Side-chain replacements in a minibinder against an NlpC/P60 family protein

Target, an NlpC/P60 family protein from Nonomuraea: MKGRWTRTLIAAACAIACTFNGRSATGIIALRAALEMIGVPYSWGGGGVHGPGYGIGKGAKTKGFDCSGLAEYAYARAGALIGSTTQEQWRSGIQVQKELVEPGDLVFYDNEPQRAGPEHVGIAVDGEKMVHAPYTGAFVRVDRLEREDFLGVVRPGVGRAGLEV

Starting binder, 84 residues: QKSMFEQRSPEEQERLYRKLLQPLANNGGKLPAAENEDLAEFFGLPPGYSFDPNDPKSKDAKGSSKTPVEKLADDPEYQAFLAQ

Co-folded model of the target and the binder:
């Protein structure tokens, strides 16, 4: 007797597990898409579901991403719509304890206490690193997940308000 | 006559409006001064314009007529869409 695991059966098992575990496969695909964008410049208001785009202000002539634009692009590549802003993305799924962060989870930061909601978003690489579009003059890159302004973790999911097609 | 916003494609206009102006309408219009200046310039608003709807400068700071962005922001159909 030999165990027989076809690619179809393995793919089906992964899809079922990801559905039960909050779409881990979607997060992995999104993370890969974001990592492929390393080196793309930051552009305020730039980018979205279709890829890099021209921003505004100093970014008006820079084809790239801002933080939420990169996250939106990454999840669009994975077949999910999470919204265009950090505020929409903050509400795009379930809140996850920092210690349970998984690759592809959205990690949020709040460095502007005078404004409501999170100011920055990245995509977790693992429990210690995230990929993001950091700020004007920088490029999409991997940085430490742990920051003084850390706010929380969201795992995007099917059927959330604002995610329906 | 056309603002930088009006020169963008309709798809980019919707994306940029949802991404940059919609959060301001929901969050009281507060921005750091440099960002407010860049955004006002992009949408063709007068120098010194403030996106805070309670700031006198958020209206006709120079007496200019409403821009397309301001007209859309005042549209009841659009306001209902934002409240969704």
């Amino acid at each position: 007797m030999k165990g027989r695991w076809t690619r179809t059966l393995i793919a089906a098992a992964c899809a079922i597990a990801c559905t039960f575990n909050g779409r881990s496969a979607t997060g992995i695909i999104a993370l890969r898409a974001a990592l492929e964008m390393i080196g793309v410049p930051y552009s305020w208001g730039g980018g979205g579901v279709h890829g890099p785009g021209y921003g505004i202000g100093k970014g008006a002539k820079t084809k790239g991403f801002d933080c939420s634009g990169l996250a939106e692009y990454a999840y669009a590549r994975a077949g999910a719509l999470i919204g265009s802003t950090t505020q929409e993305q903050w509400r795009s799924g379930i809140q996850v304890q920092k210690e349970l962060v998984e690759p592809g989870d959205l990690v949020f930061y709040d460095n502007e206490p005078q404004r409501a909601g999170p100011e920055h978003v990245g995509i977790a690489v693992d429990g210690e690193k995230m990929v993001h579009a950091p700020y004007t003059g920088a490029f999409v890159r991997v940085d430490r997940l742990e920051r003084e302004d850390f706010l929380g973790v969201v795992r995007p999911g099917v059927g959330r308000a604002g995610l329906e097609v | 006559q056309k603002s930088m916003f009006e020169q963008r494609s309709p798809e980019e206009q919707e994306r940029l409006y949802r991404k940059l102006l919609q959060p301001l309408a929901n969050n009281g219009g507060k921005l750091p001064a440099a960002e407010n200046e860049d955004l006002a310039e992009f949408f063709g608003l007068p120098p010194g314009y403030s996106f805070d709807p309670n700031d006198p400068k958020s209206k006709d700071a120079k007496g200019s007529s409403k821009t397309p962005v301001e007209k859309l922001a005042d549209d009841p159909e659009y306001q209902a869409f934002l409240a969704q």

The site consisted mostly of glycine-rich target loops around W44 and I56. The binder set L16, L20, L39 and F42, from its first two helices, against this hydrophobic patch. Binder R8 and R15 hydrogen-bonded to the loop backbone, while K19 and E35 formed salt bridges with target D66 and R115, respectively.

All structures and binding changes here were computed, not observed. Each mutant was built on and compared with the baseline, the best design up to that point.

Mutant 1. N26Q lengthened a helix 1 residue that had no steady target contact. By the model's reckoning, the mutant was about as good a binder as the baseline, and it was not kept. Q26 hydrogen-bonded to target Q87, while binder L20 lost contact with target G45. The new bond may have gained little over bonding to water.

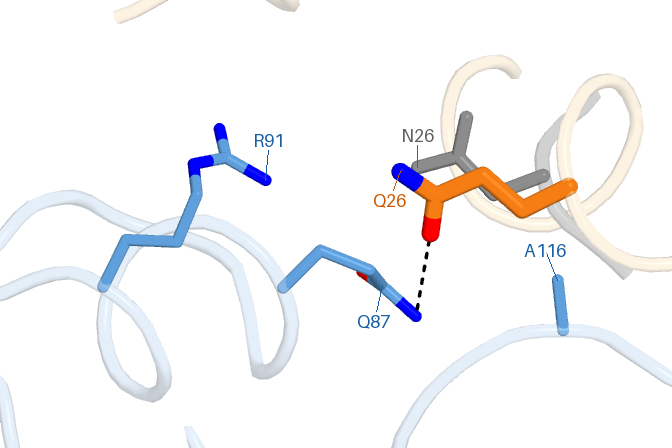
N26Q near target Q87, R91 and A116, with the old side chain gray, the new one orange and target residues blue. Here and below, any dashes link polar atoms that lie close in one sampled model; the text follows the consensus of the predictions, so the two can differ.

Mutant 2. R18Y replaced a helix 1 arginine that only grazed target T85. Against the target, the mutant was predicted to perform on par with the baseline, which stayed in place. Y18 merely brushed target S84 and T85, suggesting a position too peripheral for either side chain to matter much.

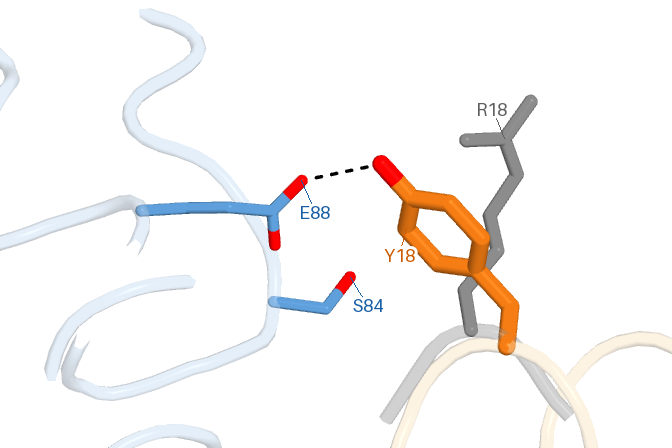
R18Y beside target S84 and E88.

Mutant 3. F42R put a charge in helix 2 where a ring had rested against target I56. With this replacement, predicted affinity slipped. The mutant could not be placed confidently on the target, but arginine was probably a poor partner for the nonpolar isoleucine.

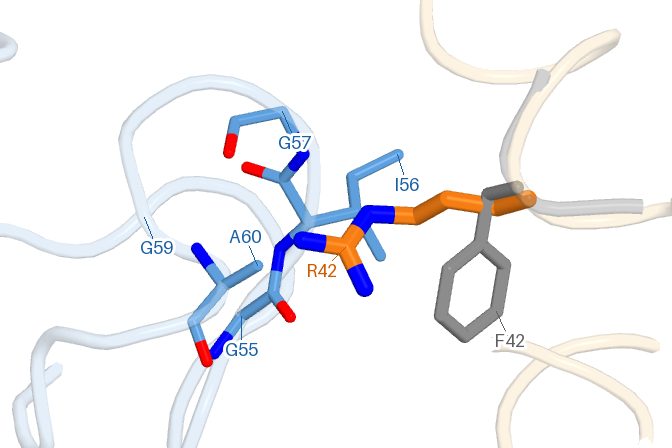
F42R with target I56, G57 and A60.

Mutant 4. E35A+F42R paired the same replacement with shortening of binder E35, which had touched target W44 and formed the salt bridge to R115. The pair pushed modelled binding downward. No reliable pose emerged, and since F42R was unfavorable alone, the effect of E35A remained unclear.

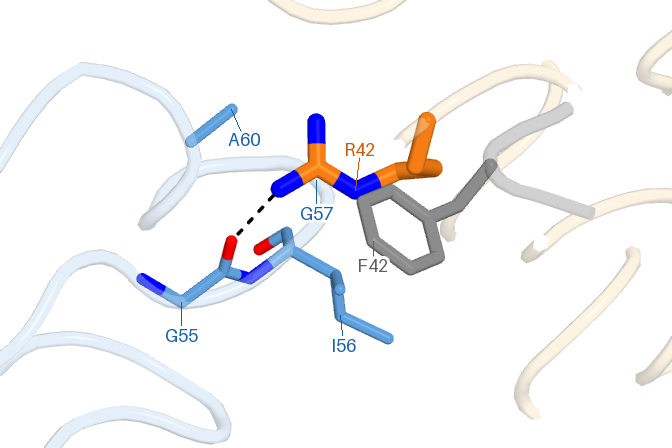
F42R with target G55, I56, G57 and A60.

Mutant 5. R8L+K19R changed two basic residues. Binder R8, in a loop, had hydrogen-bonded to the backbone of target Y54 and G55, and K19, in helix 1, had met target G45, S84 and D66. Relative to the baseline, the computed interaction was weaker. The binding geometry was uncertain. Leucine's side chain cannot donate hydrogen bonds, and arginine may have fitted the lysine's space poorly, but the effects were not separated.

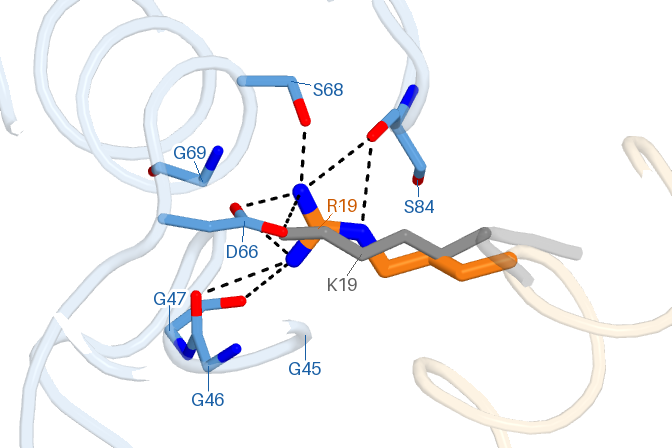
K19R among target G45, D66, S68 and S84.

Mutant 6. R8Y changed only the arginine that bonded to the backbone of target Y54 and G55. The model rated this mutant a weaker binder than the baseline. It gave no trustworthy pose, though tyrosine presumably could not match arginine's several donors for backbone carbonyls.

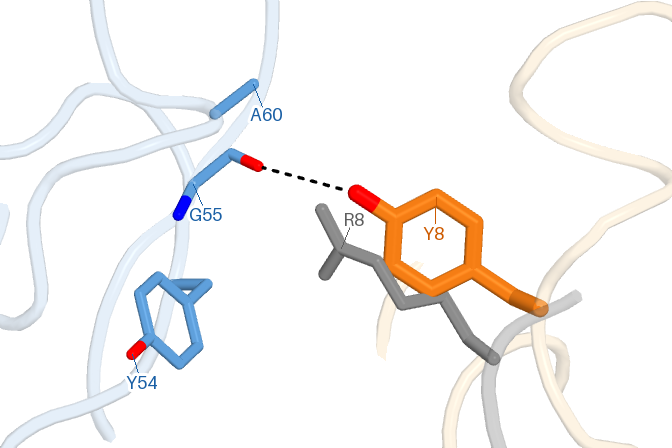
R8Y near target Y54, G55 and A60.

Mutant 7. P32F replaced a binder loop proline that lay against target R115. The mutant performed worse than the baseline in the prediction. Its placement was unresolved; the loop may have needed proline's rigidity or lacked room for a large ring.

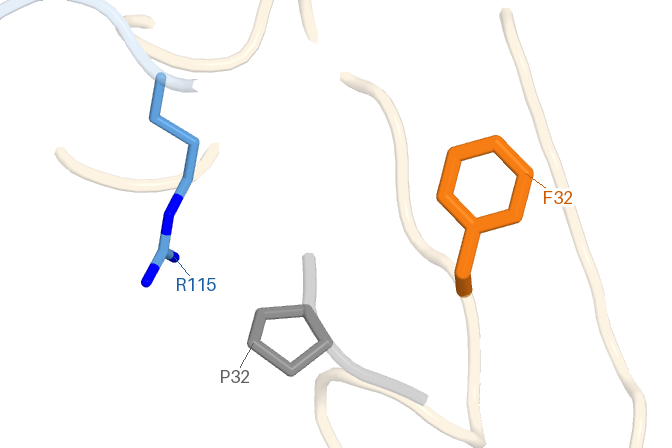
P32F beside target R115.

Mutant 8. K19Q+K30W neutralized the binder's partner for target D66 and replaced a loop lysine that skimmed target Q114 and R115. With both made, expected affinity fell. No dependable complex was obtained. Loss of the salt bridge was a plausible cause, although K30W could have contributed.

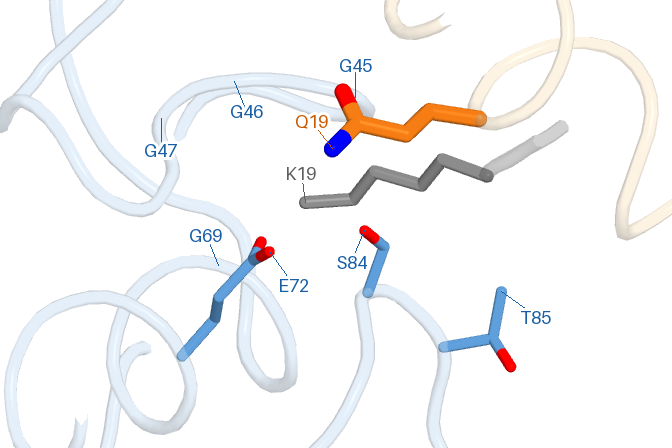
K19Q near target G45, E72 and S84.

Mutant 9. P68L replaced a helix 3 proline that made no lasting contact with the target. It pushed predicted binding upward, and the mutant became the baseline. L68 had no steady target contact either, so the contacts did not explain the gain.

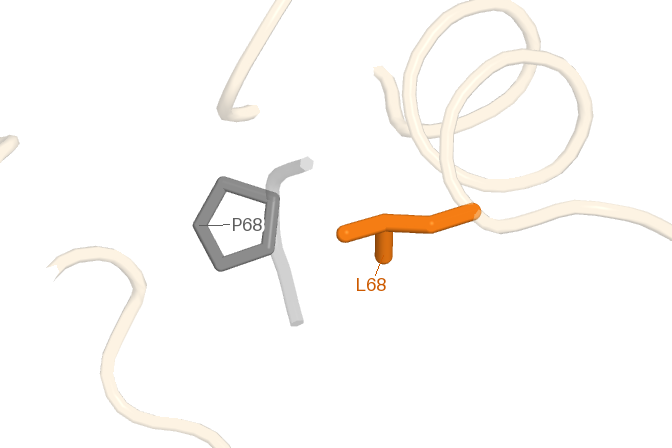
P68L, with no target residue close enough to be drawn.

Mutant 10. K19R+P32W altered the lysine that now engaged target G45, D66 and S68, and the proline against target R115. Compared with the baseline, the pair made the modelled interaction weaker. The model settled on no clear pose. Added bulk at either position could have been responsible, consistent with mutants 5 and 7.

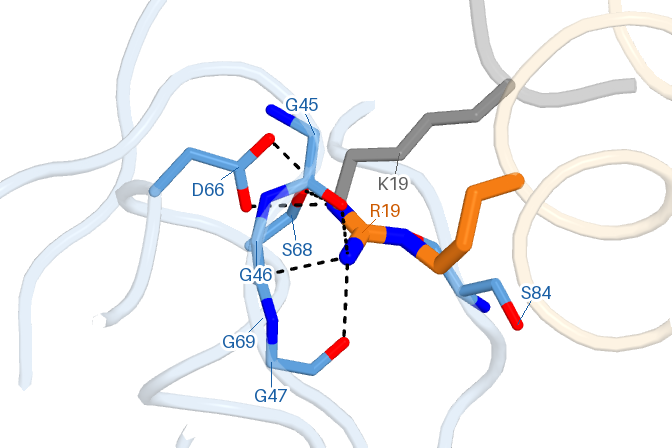
K19R with target G45, D66, S68 and S84.

Mutant 11. L20F+G48D changed a helix 1 leucine touching target G45 and I56, and a binder loop glycine without a steady target partner. By the model's estimate, this was a stronger binder than the baseline, and both replacements were carried forward. F20 kept the leucine's contacts and added target W44, which binder L39 now touched too, while D48 made no stable contact. Fuller coverage of the hydrophobic patch seemed the likelier cause, though neither replacement was tested alone.

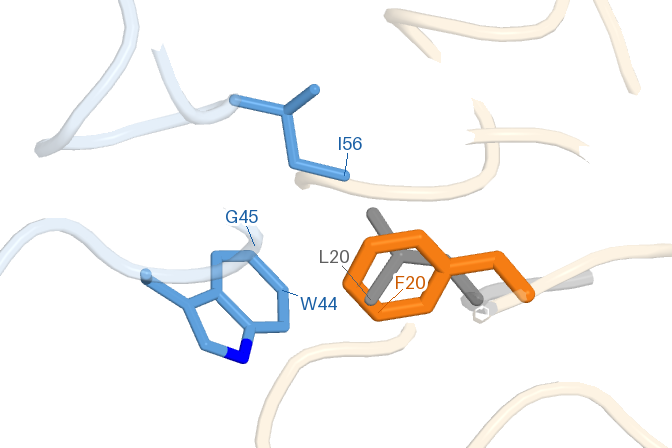
L20F against target W44, G45 and I56.

Mutant 12. P23F+N27S replaced two helix 1 residues: the proline had just reached target T85, and the asparagine had no persistent contact. The mutant was predicted to outperform the baseline and took its place. The pose shifted, with F23 lying against target W44 and S27 lightly touching target R115. Aromatic packing, or a more regular helix without proline, may have helped, but the share of N27S was unknown.

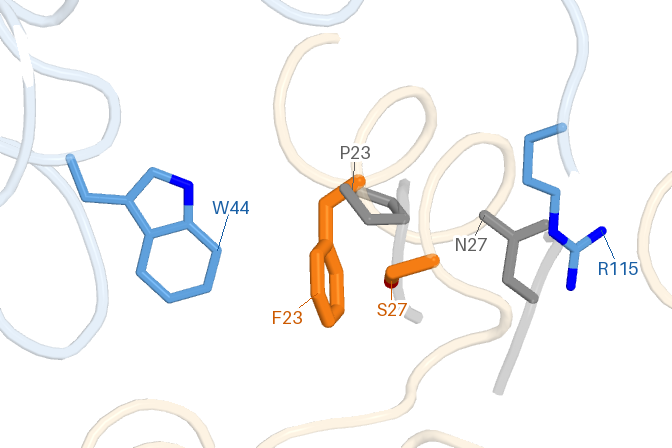
P23F+N27S with target W44 and R115.

Mutant 13. L16N put a polar amide in helix 1 where leucine had contacted target G45 and I56. With this replacement, computed affinity climbed, and the mutant became the baseline. N16 still touched target I56. Binder R8 exchanged its backbone hydrogen bond to target Y54 for one to A60, and binder Q22 lost bonds to target T85 and Q87. A smaller, polar residue may have suited the nearby loop backbone, though the contacts gave no clear explanation.

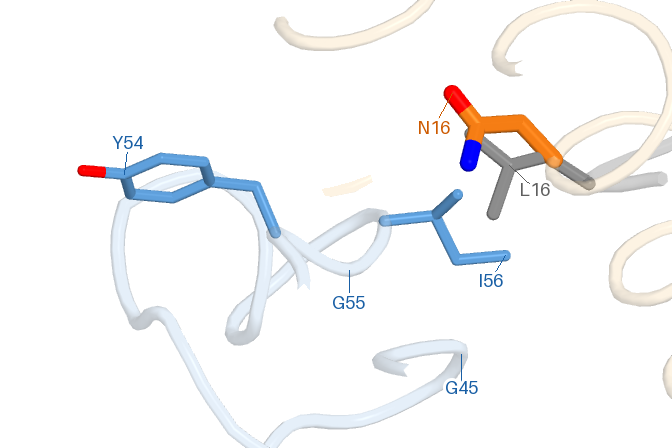
L16N among target G45, Y54, G55 and I56.

Mutant 14. R8M+N16L removed the arginine that lay on target Y54 and bonded to the backbone of G55 and A60, and restored leucine beside target I56. Together they pushed predicted binding sharply downward. No credible pose was found. The reversion undid the preceding gain, and losing the arginine's hydrogen bonds probably added to the damage, in line with R8Y.

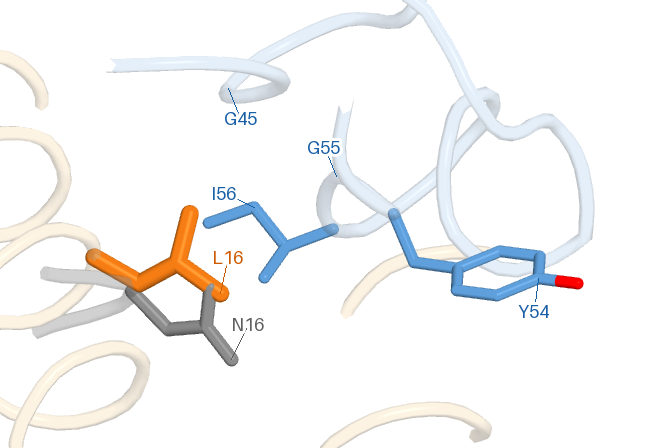
N16L near target G45, Y54, G55 and I56.

Mutant 15. N16D exchanged the amide against target I56 for a similarly sized carboxylate. Relative to the baseline, it made the predicted interaction weaker, so N16 stayed. D16 still contacted target I56, which pointed to charge as the likely problem: a carboxylate is costly to strip of water beside a nonpolar side chain and backbone carbonyls.

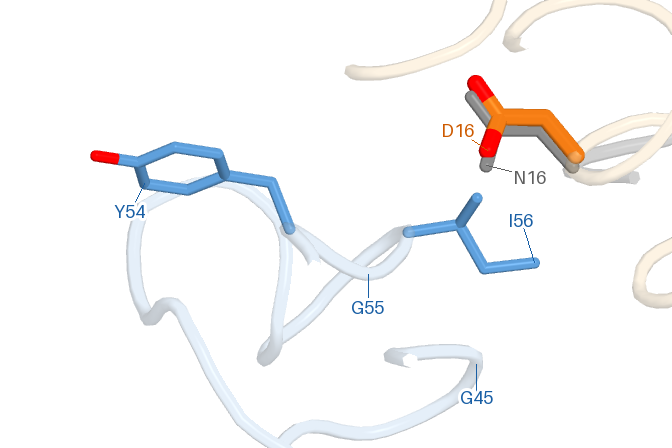
N16D with target G45, Y54, G55 and I56.

The best design was mutant 13, carrying L16N+L20F+P23F+N27S+G48D+P68L. It was predicted to bind far better than the start, with a confidently modelled interface.

Final binder: QKSMFEQRSPEEQERNYRKFLQFLANSGGKLPAAENEDLAEFFGLPPDYSFDPNDPKSKDAKGSSKTLVEKLADDPEYQAFLAQ

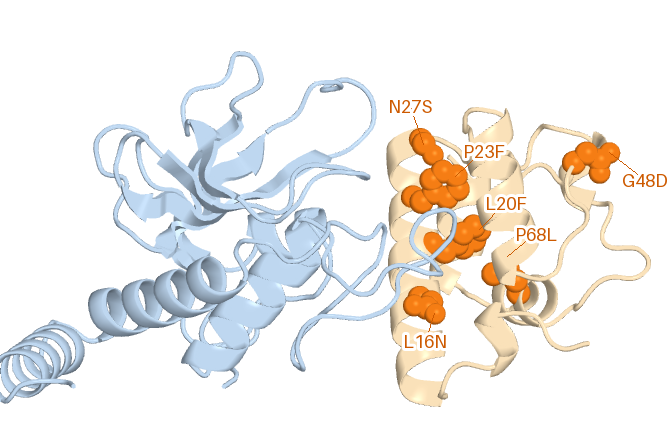
The whole final complex, with the target pale blue, the binder pale orange and side chains that differ from the start as orange spheres.

Overall, the predictions favored hydrophobic coverage of target W44 and I56, supplied in the final binder by F23, L31, L39 and F42. Phenylalanines at binder positions 20 and 23 each arrived in a favorable pair of replacements, and leucine at 68 helped without a steady contact. At position 16, neutral asparagine was preferred to both leucine and aspartate.

Around that patch, the favored design kept arginine at 8 for the target's loop backbone and lysine at 19 for target D66 and S68. Binder R15 and E35 formed salt bridges with target E72 and K58, and binder Q22 and N26 hydrogen-bonded to target T86 and Q87. The predictions argued against replacing binder R8, putting arginine at 42 or placing a bulky ring at 32. They also disfavored changing binder K19, though it was only ever altered alongside another residue.